# Fitting a minibinder to ribosomal protein uL22

The surface this binder covers is mostly a stretch of beta strands, where methionine and phenylalanine side chains lie among charged neighbours. It belongs to the large ribosomal subunit protein uL22 of Borreliella afzelii, and the binder is a helical miniprotein of 63 residues.

Target sequence: MLVNRRYTAKGKNLPASPKKVRPIADNIRGKSYVKAIAVLCSMPNKGAKLLEKVVKSAASNAMYHNKNLSEDMIFIKMVMVDDGRRRKKIWPRARGRADRLVNRNCHIFVEVDEKKDIKG

Starting binder: DDEDYEFLMLLIRYFLRRLKKAKPEDYEEIYEELRRYMKEYGFSEEEQDYAVRELRRLLKELQ

The predicted pose of the binder on its target:
Amino acid sequence: MLVNRRYTAKGKNLPASPKKVRPIADNIRGKSYVKAIAVLCSMPNKGAKLLEKVVKSAASNAMYHNKNLSEDMIFIKMVMVDDGRRRKKIWPRARGRADRLVNRNCHIFVEVDEKKDIKG
Amino acid sequence: DDEDYEFLMLLIRYFLRRLKKAKPEDYEEIYEELRRYMKEYGFSEEEQDYAVRELRRLLKELQ
Repeated sequence: MLVNRRYTAKGKNLPASPKKVRPIADNIRGKSYVKAIAVLCSMPNKGAKLLEKVVKSAASNAMYHNKNLSEDMIFIKMVMVDDGRRRKKIWPRARGRADRLVNRNCHIFVEVDEKKDIKG
Repeated sequence: DDEDYEFLMLLIRYFLRRLKKAKPEDYEEIYEELRRYMKEYGFSEEEQDYAVRELRRLLKELQ
């Protein structure tokens, strides 16, 4: 499978809104791992904490498969946020508009890669 | 394979969202980014062509 030969991690159906997570993902895409974690750790919201967990998982996978990698050699190559399962309406007893407060979930995909010095 | 197809669909949805927010003058750069990323993952040029055509079609449906 093509994806298995990359340093990746996924979070499926995480309890965070994709609309709230996407700007955070956009902010860290392309940053070094150390900088990305610093940004995510400073944010006091659930989406940032969940994204941090997936980013750490991708970095851990990279360092497990390549023992010569350290945290300072890794950058965030890609972050994709996808819509997950939405909570279905529950009809508890003729309640009116409670279904407007739909809990949203997301899927998060993170790929990290090793930094390279640029020549030529 | 089901996982390769699911990943391709994830890429298409991600890049479609970027196209929706982009100016038409930036579309070709976005298509090139998709092709580069797909090439790195080992997708053939035929698969890359399919993905770009699908994005063009989906973007037209929004207009």

Each trial makes several replacements in the incumbent, the best design so far, and is judged against it. All structures and binding changes here are computational predictions, not observations.

## 1. Histidine on the first helix

What happens with tyrosine in place of Glu3, histidine in place of Leu10 and isoleucine in place of Phe43? Leu10 rests on the target's Met80, Asp82 and Phe109, while Glu3 and Phe43 touch its Met1 and Leu2, respectively.

The set is predicted to impair binding. No reliable pose emerges, though polar histidine may suit that largely greasy patch poorly.

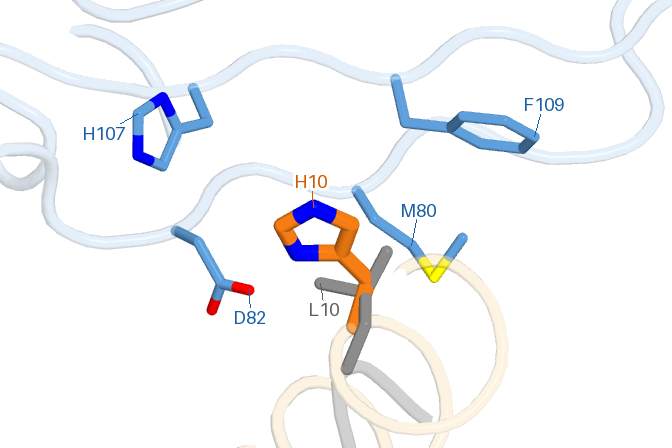
Histidine (orange) in place of the binder's Leu10 (gray), with target residues Met80, Asp82, His107 and Phe109 in blue. These views use one predicted model apiece and draw its polar contacts as dashes; a bond that most other predictions lack is treated as absent in the text.

## 2. An isomer and a large ring

How about leucine in place of Glu3, isoleucine in place of Leu10 and tryptophan in place of Arg17? The old residues meet the target at Met1, the Met80 patch and Arg22, respectively.

This is predicted to diminish binding greatly, so the starting design stays. The pose is too uncertain to explain why.

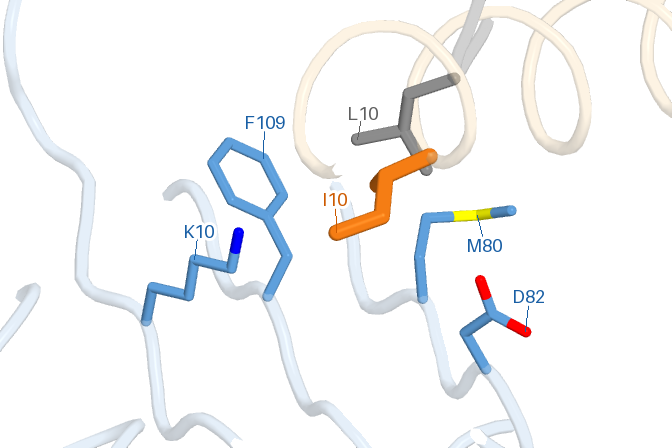
Isoleucine in place of Leu10, near the target's Lys10, Met80, Asp82 and Phe109.

## 3. Reshaping the first helix's face

What follows from leucine in place of Phe7, methionine in place of Leu10 and phenylalanine in place of Tyr14? All three touch the target's Met80. The first two also reach its Phe109, while Tyr14 lies against its Met78 and hydrogen-bonds to its Arg29.

Together they are predicted to boost binding greatly, and this becomes the incumbent. The pose shifts: Met10 adds the target's His107, Leu7 trades Met80 for the target's Arg5, and the binder's Asp4 forms a salt bridge with that arginine. Phe14 keeps tyrosine's neighbours without the hydrogen bond. Flexible methionine may follow the strands more closely, but no single replacement can take the credit.

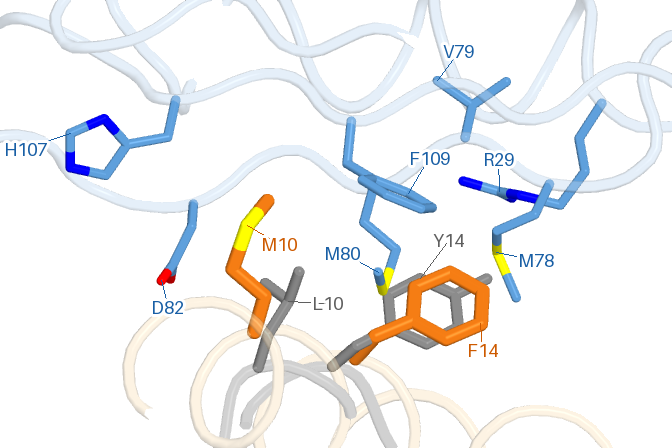
Methionine in place of Leu10 and phenylalanine in place of Tyr14, with the target's Arg29, Met78, Met80, His107 and Phe109.

## 4. Serine and arginine for two rings

What comes of valine in place of Leu11, serine in place of Phe14 and arginine in place of Tyr41? On the target, Leu11 touches Met80, Phe14 covers Arg29, Met78 and Met80, and Tyr41 meets Arg5, Phe109 and Glu111.

The combination is predicted to impair binding severely and yields no dependable pose. Losing two rings and shortening leucine probably removes too much nonpolar contact.

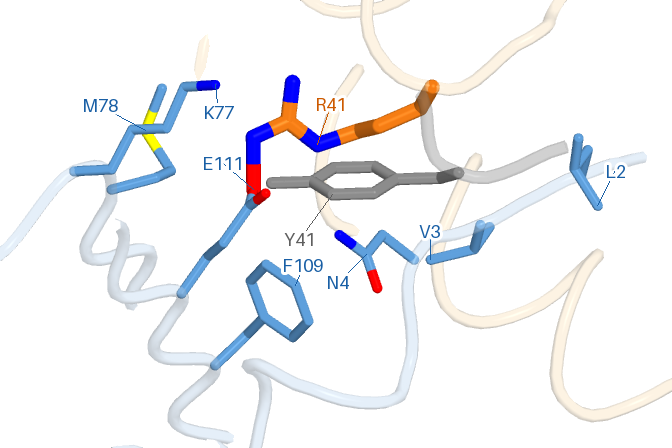
Arginine in place of Tyr41, near the target's Lys77, Met78, Phe109 and Glu111.

## 5. Methionine on the second helix

What about serine in place of Asp1, methionine in place of Tyr41 and phenylalanine in place of Leu59? Only Tyr41 has steady target contacts, including hydrogen bonds to Arg5 and Glu111.

These replacements are predicted to improve binding, and all are carried forward. Met41 keeps the backbone hydrogen bond and packing with the target's Arg5. The binder's Tyr37 now hydrogen-bonds to the target's Glu111, and the binder's Glu40 no longer sits close to that like charge. This rearrangement may explain the gain, although the other two replacements could contribute.

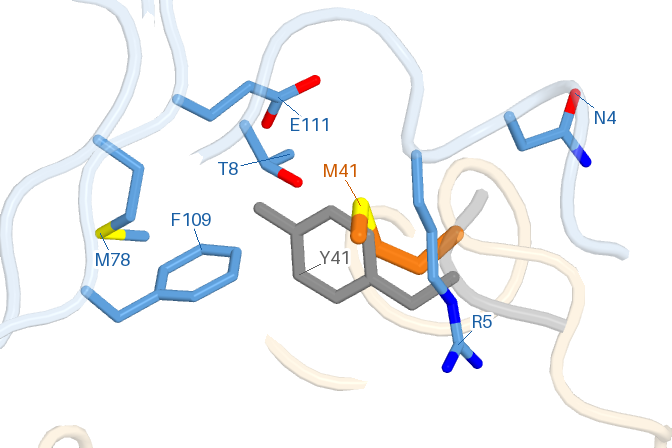
Methionine in place of Tyr41, with the target's Arg5, Phe109 and Glu111.

## 6. Away from the interface

What is the effect of valine in place of Ile12, glycine in place of Ala51 and methionine in place of Val52? None of the originals touches the target consistently.

Predicted binding is essentially unchanged, and the incumbent stays. The new side chains also remain off the target, which probably explains the tie, though the binder's Leu7 picks up contact with the target's Arg5.

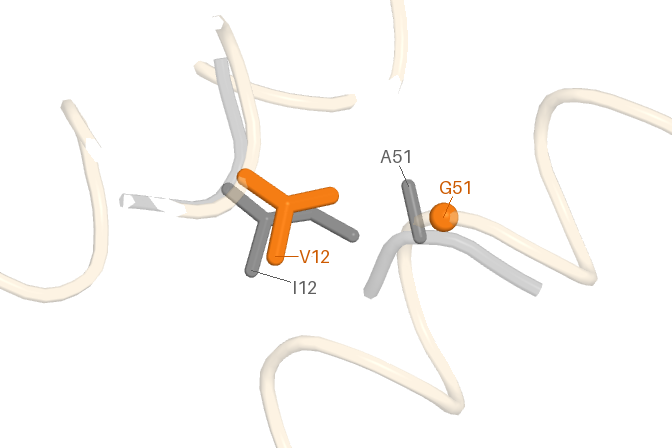
Valine in place of Ile12 and glycine in place of Ala51, with no target residue near enough to draw.

## 7. Three glutamines

How does glutamine fare in place of Phe14, Met41 and Glu47? Phe14 spans the target's Arg29, Met78 and Met80, Met41 lies against its Arg5, and Glu47 has no steady partner.

The change is predicted to diminish binding sharply. Gln14 retains only Met80, and Gln41 gives up packing on Arg5 while hydrogen-bonding to the target's Glu111. The new polar contact apparently cannot repay the lost packing.

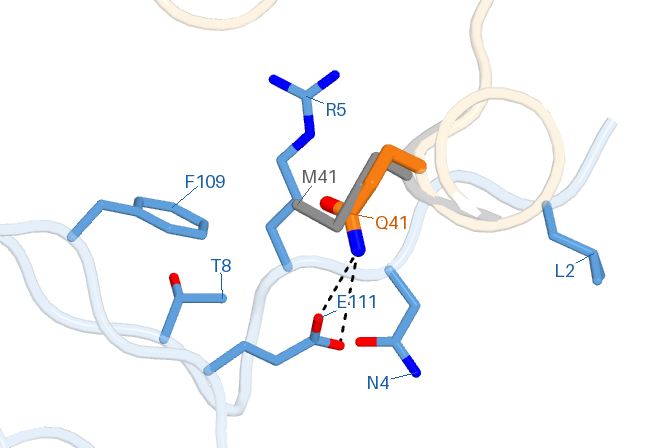
Glutamine in place of Met41, beside the target's Arg5, Phe109 and Glu111.

## 8. A hydroxyl, a proline and a charge reversal

What results from tyrosine in place of Phe14, proline in place of Arg17 and arginine in place of Glu40? On the target, Phe14 covers the Met78 patch, Arg17 touches Arg22, and Glu40 pairs with Lys77.

They are predicted to impair binding heavily. Tyr14 keeps the same neighbours, but Pro17 loses contact and probably distorts its helix. Arg40 gains a salt bridge to the target's Glu111 while putting positive charge beside Lys77.

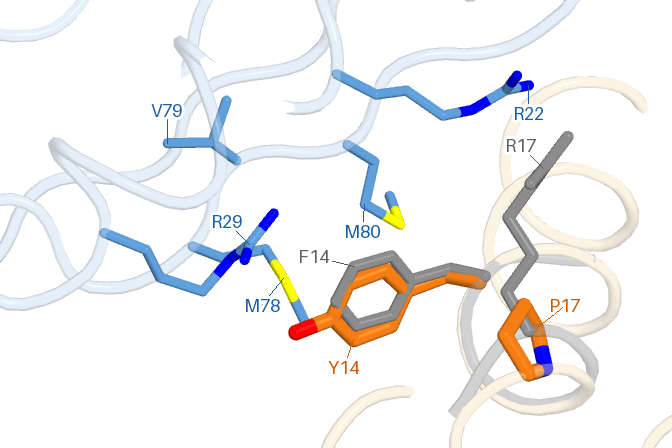
Tyrosine in place of Phe14 and proline in place of Arg17, with the target's Arg22, Arg29, Met78 and Met80.

## 9. Larger aromatics

What happens with tryptophan in place of both Phe14 and Arg17, and tyrosine in place of Phe43? These touch the target's Met78 patch, Arg22 and Arg5, respectively.

The bulkier design is predicted to diminish binding greatly. Both tryptophans keep their predecessors' partners, and Tyr43 moves to the target's Val3. The contacts do not explain so large a loss.

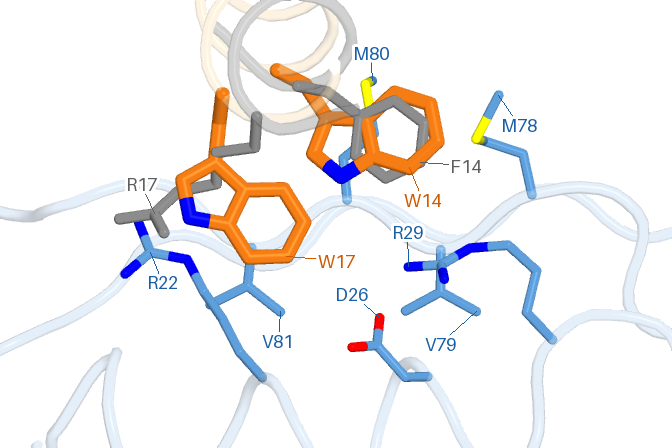
Tryptophan in place of Phe14 and Arg17, near the target's Arg22, Asp26, Arg29, Met78 and Met80.

## 10. Around Leu11

How about isoleucine in place of Leu11, tyrosine in place of Phe15 and valine in place of Gln48? Only Leu11 has a steady partner, the target's Met80.

Binding is predicted to stay about level, so none is kept. Ile11 still meets Met80, Tyr15 grazes the target's Met78, and Met10 adds the target's Val81 and Ile108. Position 11 seems to accept either isomer.

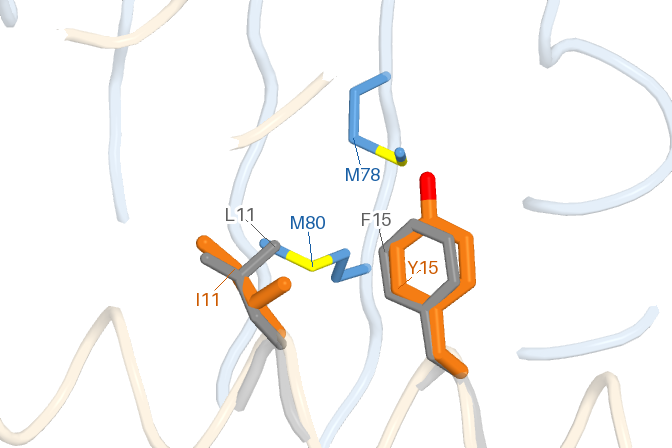
Isoleucine in place of Leu11 and tyrosine in place of Phe15, with the target's Met78 and Met80.

## 11. An amide and an acid

What follows from asparagine in place of Met10, isoleucine in place of Leu11 and glutamate in place of Arg17? The first two share the target's Met80, and Arg17 sits beside its similarly charged Arg22.

The trio is predicted to impair binding severely, leaving no trustworthy pose. Glutamate might be expected to attract Arg22, but any benefit could be outweighed by putting a short, polar residue at position 10.

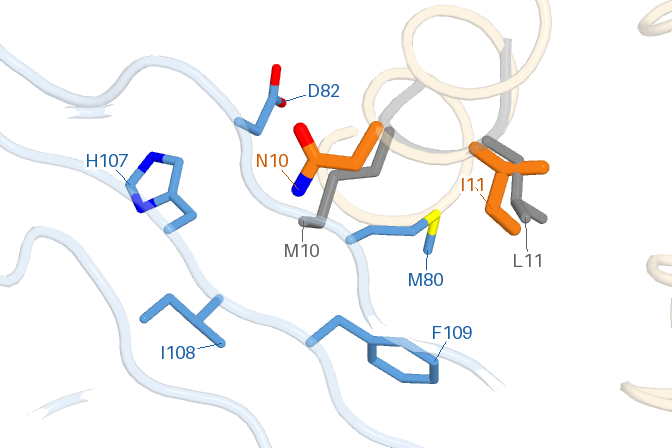
Asparagine in place of Met10 and isoleucine in place of Leu11, laid onto the incumbent's pose beside the target's Met80, His107 and Phe109.

## 12. Asparagine and arginine

What comes of asparagine in place of Phe14, arginine in place of Met41 and alanine in place of Tyr50? Phe14 covers the target's Arg29, Met78 and Met80, Met41 holds its Arg5, and Tyr50 makes no lasting contact.

This set is predicted to diminish binding steeply. Asn14 hydrogen-bonds to the target's Asp82 and Val81 backbone but abandons Arg29 and Met78. Arg41 leaves Arg5 to pair with the target's Glu111, close to its positive Lys77. Again, polar links seem a poor exchange for packing.

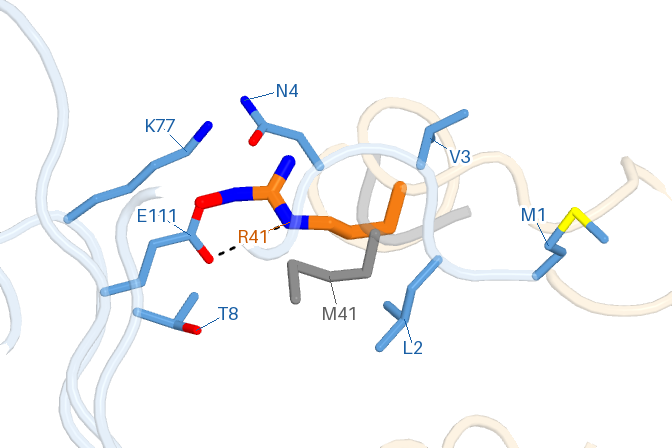
Arginine in place of Met41, with the target's Val3, Lys77 and Glu111.

## 13. A longer acid and a lysine

What about glutamate in place of Asp4, isoleucine in place of Leu11 and lysine in place of Met41? Asp4 and Met41 both engage the target's Arg5, while Leu11 touches its Met80.

The replacements are predicted to impair binding. Ile11 keeps its contact, but Glu4 only brushes Arg5, and Lys41 turns to the target's Val3 and Glu111. A looser hold on Arg5 is a plausible cause.

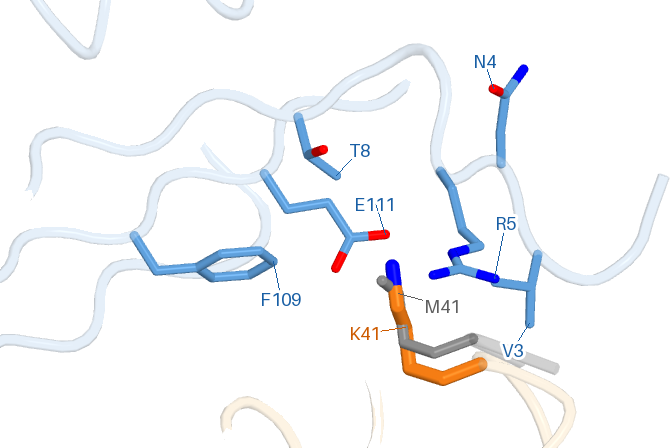
Lysine in place of Met41, near the target's Val3, Arg5 and Glu111.

## 14. Three smaller side chains

How does the binder fare with valine in place of Leu7, leucine in place of Arg17 and aspartate in place of Phe43? Their target partners are Phe109, Arg22 and Arg5, respectively.

The trimming is predicted to diminish binding greatly. Val7 and Leu17 retain those partners, whereas Asp43 moves to the target's Met1 and Leu2. Losing the ring against Arg5 may matter, though its share is unknown.

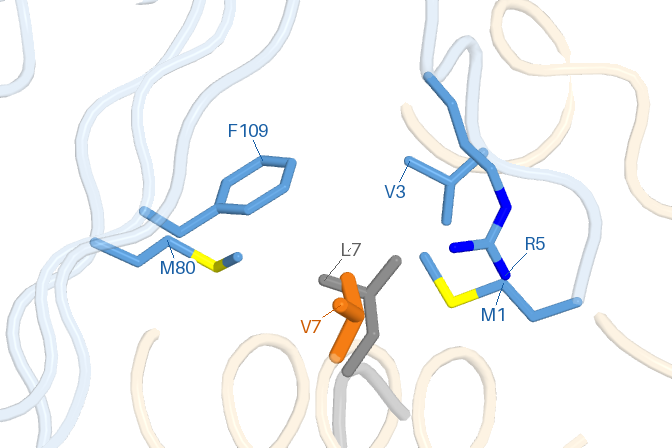
Valine in place of Leu7, with the target's Val3, Arg5, Met80 and Phe109.

## 15. Two acids and a methionine

What results from glutamate in place of Asp4, glutamine in place of Glu6 and valine in place of Met10? On the target, Asp4 pairs with Arg5, Glu6 pairs with Lys10 and Lys12, and Met10 spans Met80, Asp82, His107 and Phe109.

Together they are predicted to impair binding badly. Those salt bridges vanish, and Val10 falls short of His107 and Phe109. Lost charge pairing and lost reach probably both count.

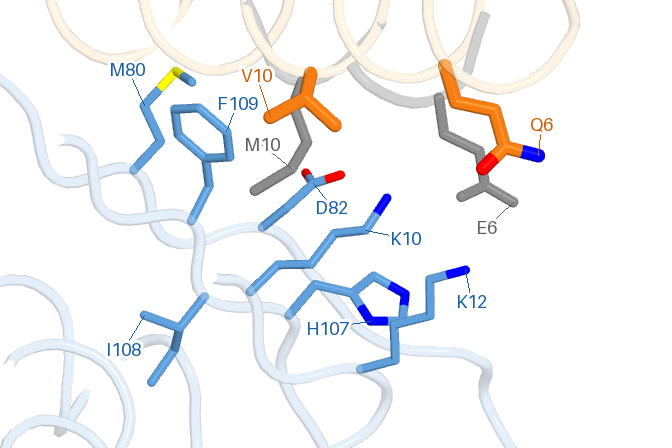
Valine in place of Met10 and glutamine in place of Glu6, with the target's Lys10, Lys12, Met80, His107 and Phe109.

## 16. Along the first helix

What happens with aspartate in place of Glu6, asparagine in place of Phe14 and proline in place of Arg17? The originals meet the target's lysine pair, Met78 patch and Arg22, respectively.

The combination is predicted to diminish binding drastically. No pose is reliable, but a missing ring and a disrupted helix are reasonable suspects.

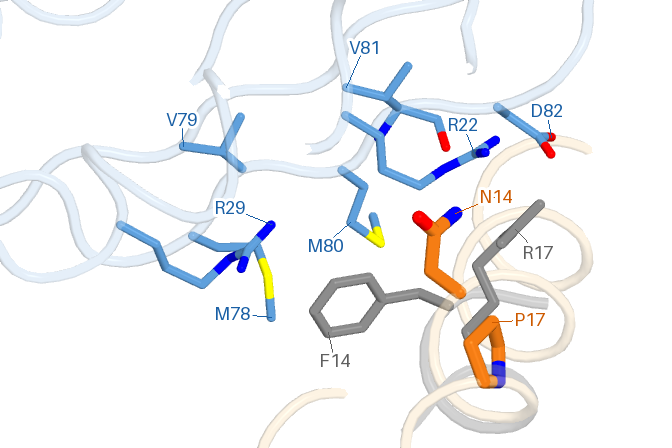
Asparagine in place of Phe14 and proline in place of Arg17, laid onto the incumbent's pose near the target's Arg22, Arg29, Met78 and Met80.

## 17. Phenylalanine at position 7

What is the effect of phenylalanine in place of Leu7, isoleucine in place of Leu11 and arginine in place of Lys60? Leu7 touches the target's Phe109 and Leu11 its Met80, while Lys60 has no steady partner.

This is predicted to impair binding. Phe7 reaches both target residues and Ile11 keeps Met80, but the binder's Tyr37 loses packing against the target's Glu111. Since Ile11 appears tolerated in trial 10, the bulkier ring is the likeliest cause, though it is not tested alone.

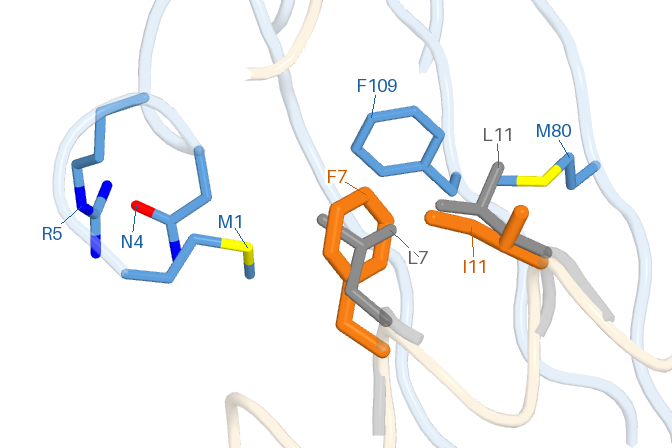
Phenylalanine in place of Leu7 and isoleucine in place of Leu11, with the target's Arg5, Met80 and Phe109.

## What this surface asks of a binder

The best design comes from trial 5 and is predicted to bind far better than the start. It carries Leu7, Met10 and Phe14 from trial 3, plus Ser1, Met41 and Phe59, and its interface is modelled with confidence.

Final binder: SDEDYELLMMLIRFFLRRLKKAKPEDYEEIYEELRRYMKEMGFSEEEQDYAVRELRRLFKELQ

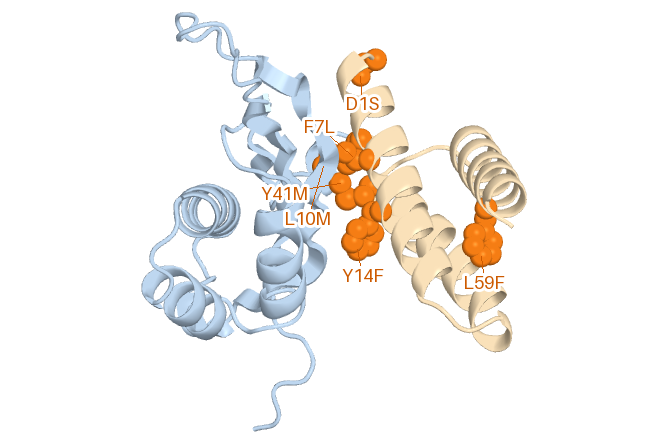
The whole final complex, with the target pale blue, the binder pale orange and side chains that differ from the start as orange spheres.

The predictions favor a nonpolar stripe on the binder's first helix, laid over the target's Met78, Met80 and Phe109: leucine at 7, long and flexible methionine at 10, leucine or isoleucine at 11, and phenylalanine at 14. Beside it, the binder's Met41 and Phe43 rest against the target's Arg5, and Tyr37 hydrogen-bonds to the target's Glu111. Salt bridges line the edge, running from binder to target: Asp4 to Arg5, Glu6 to Lys10 and Lys12, Arg13 to Asp82, and Glu40 to Lys77.

Because replacements always come in groups, each preference is an inference. With that caution, the predictions favor keeping the binder's Arg17 despite its like-charged neighbour, since every set that replaces it fares much worse. They argue against short or polar side chains at 10 and 14, proline within the first helix, and trading the packing at 41 for a hydrogen bond or salt bridge.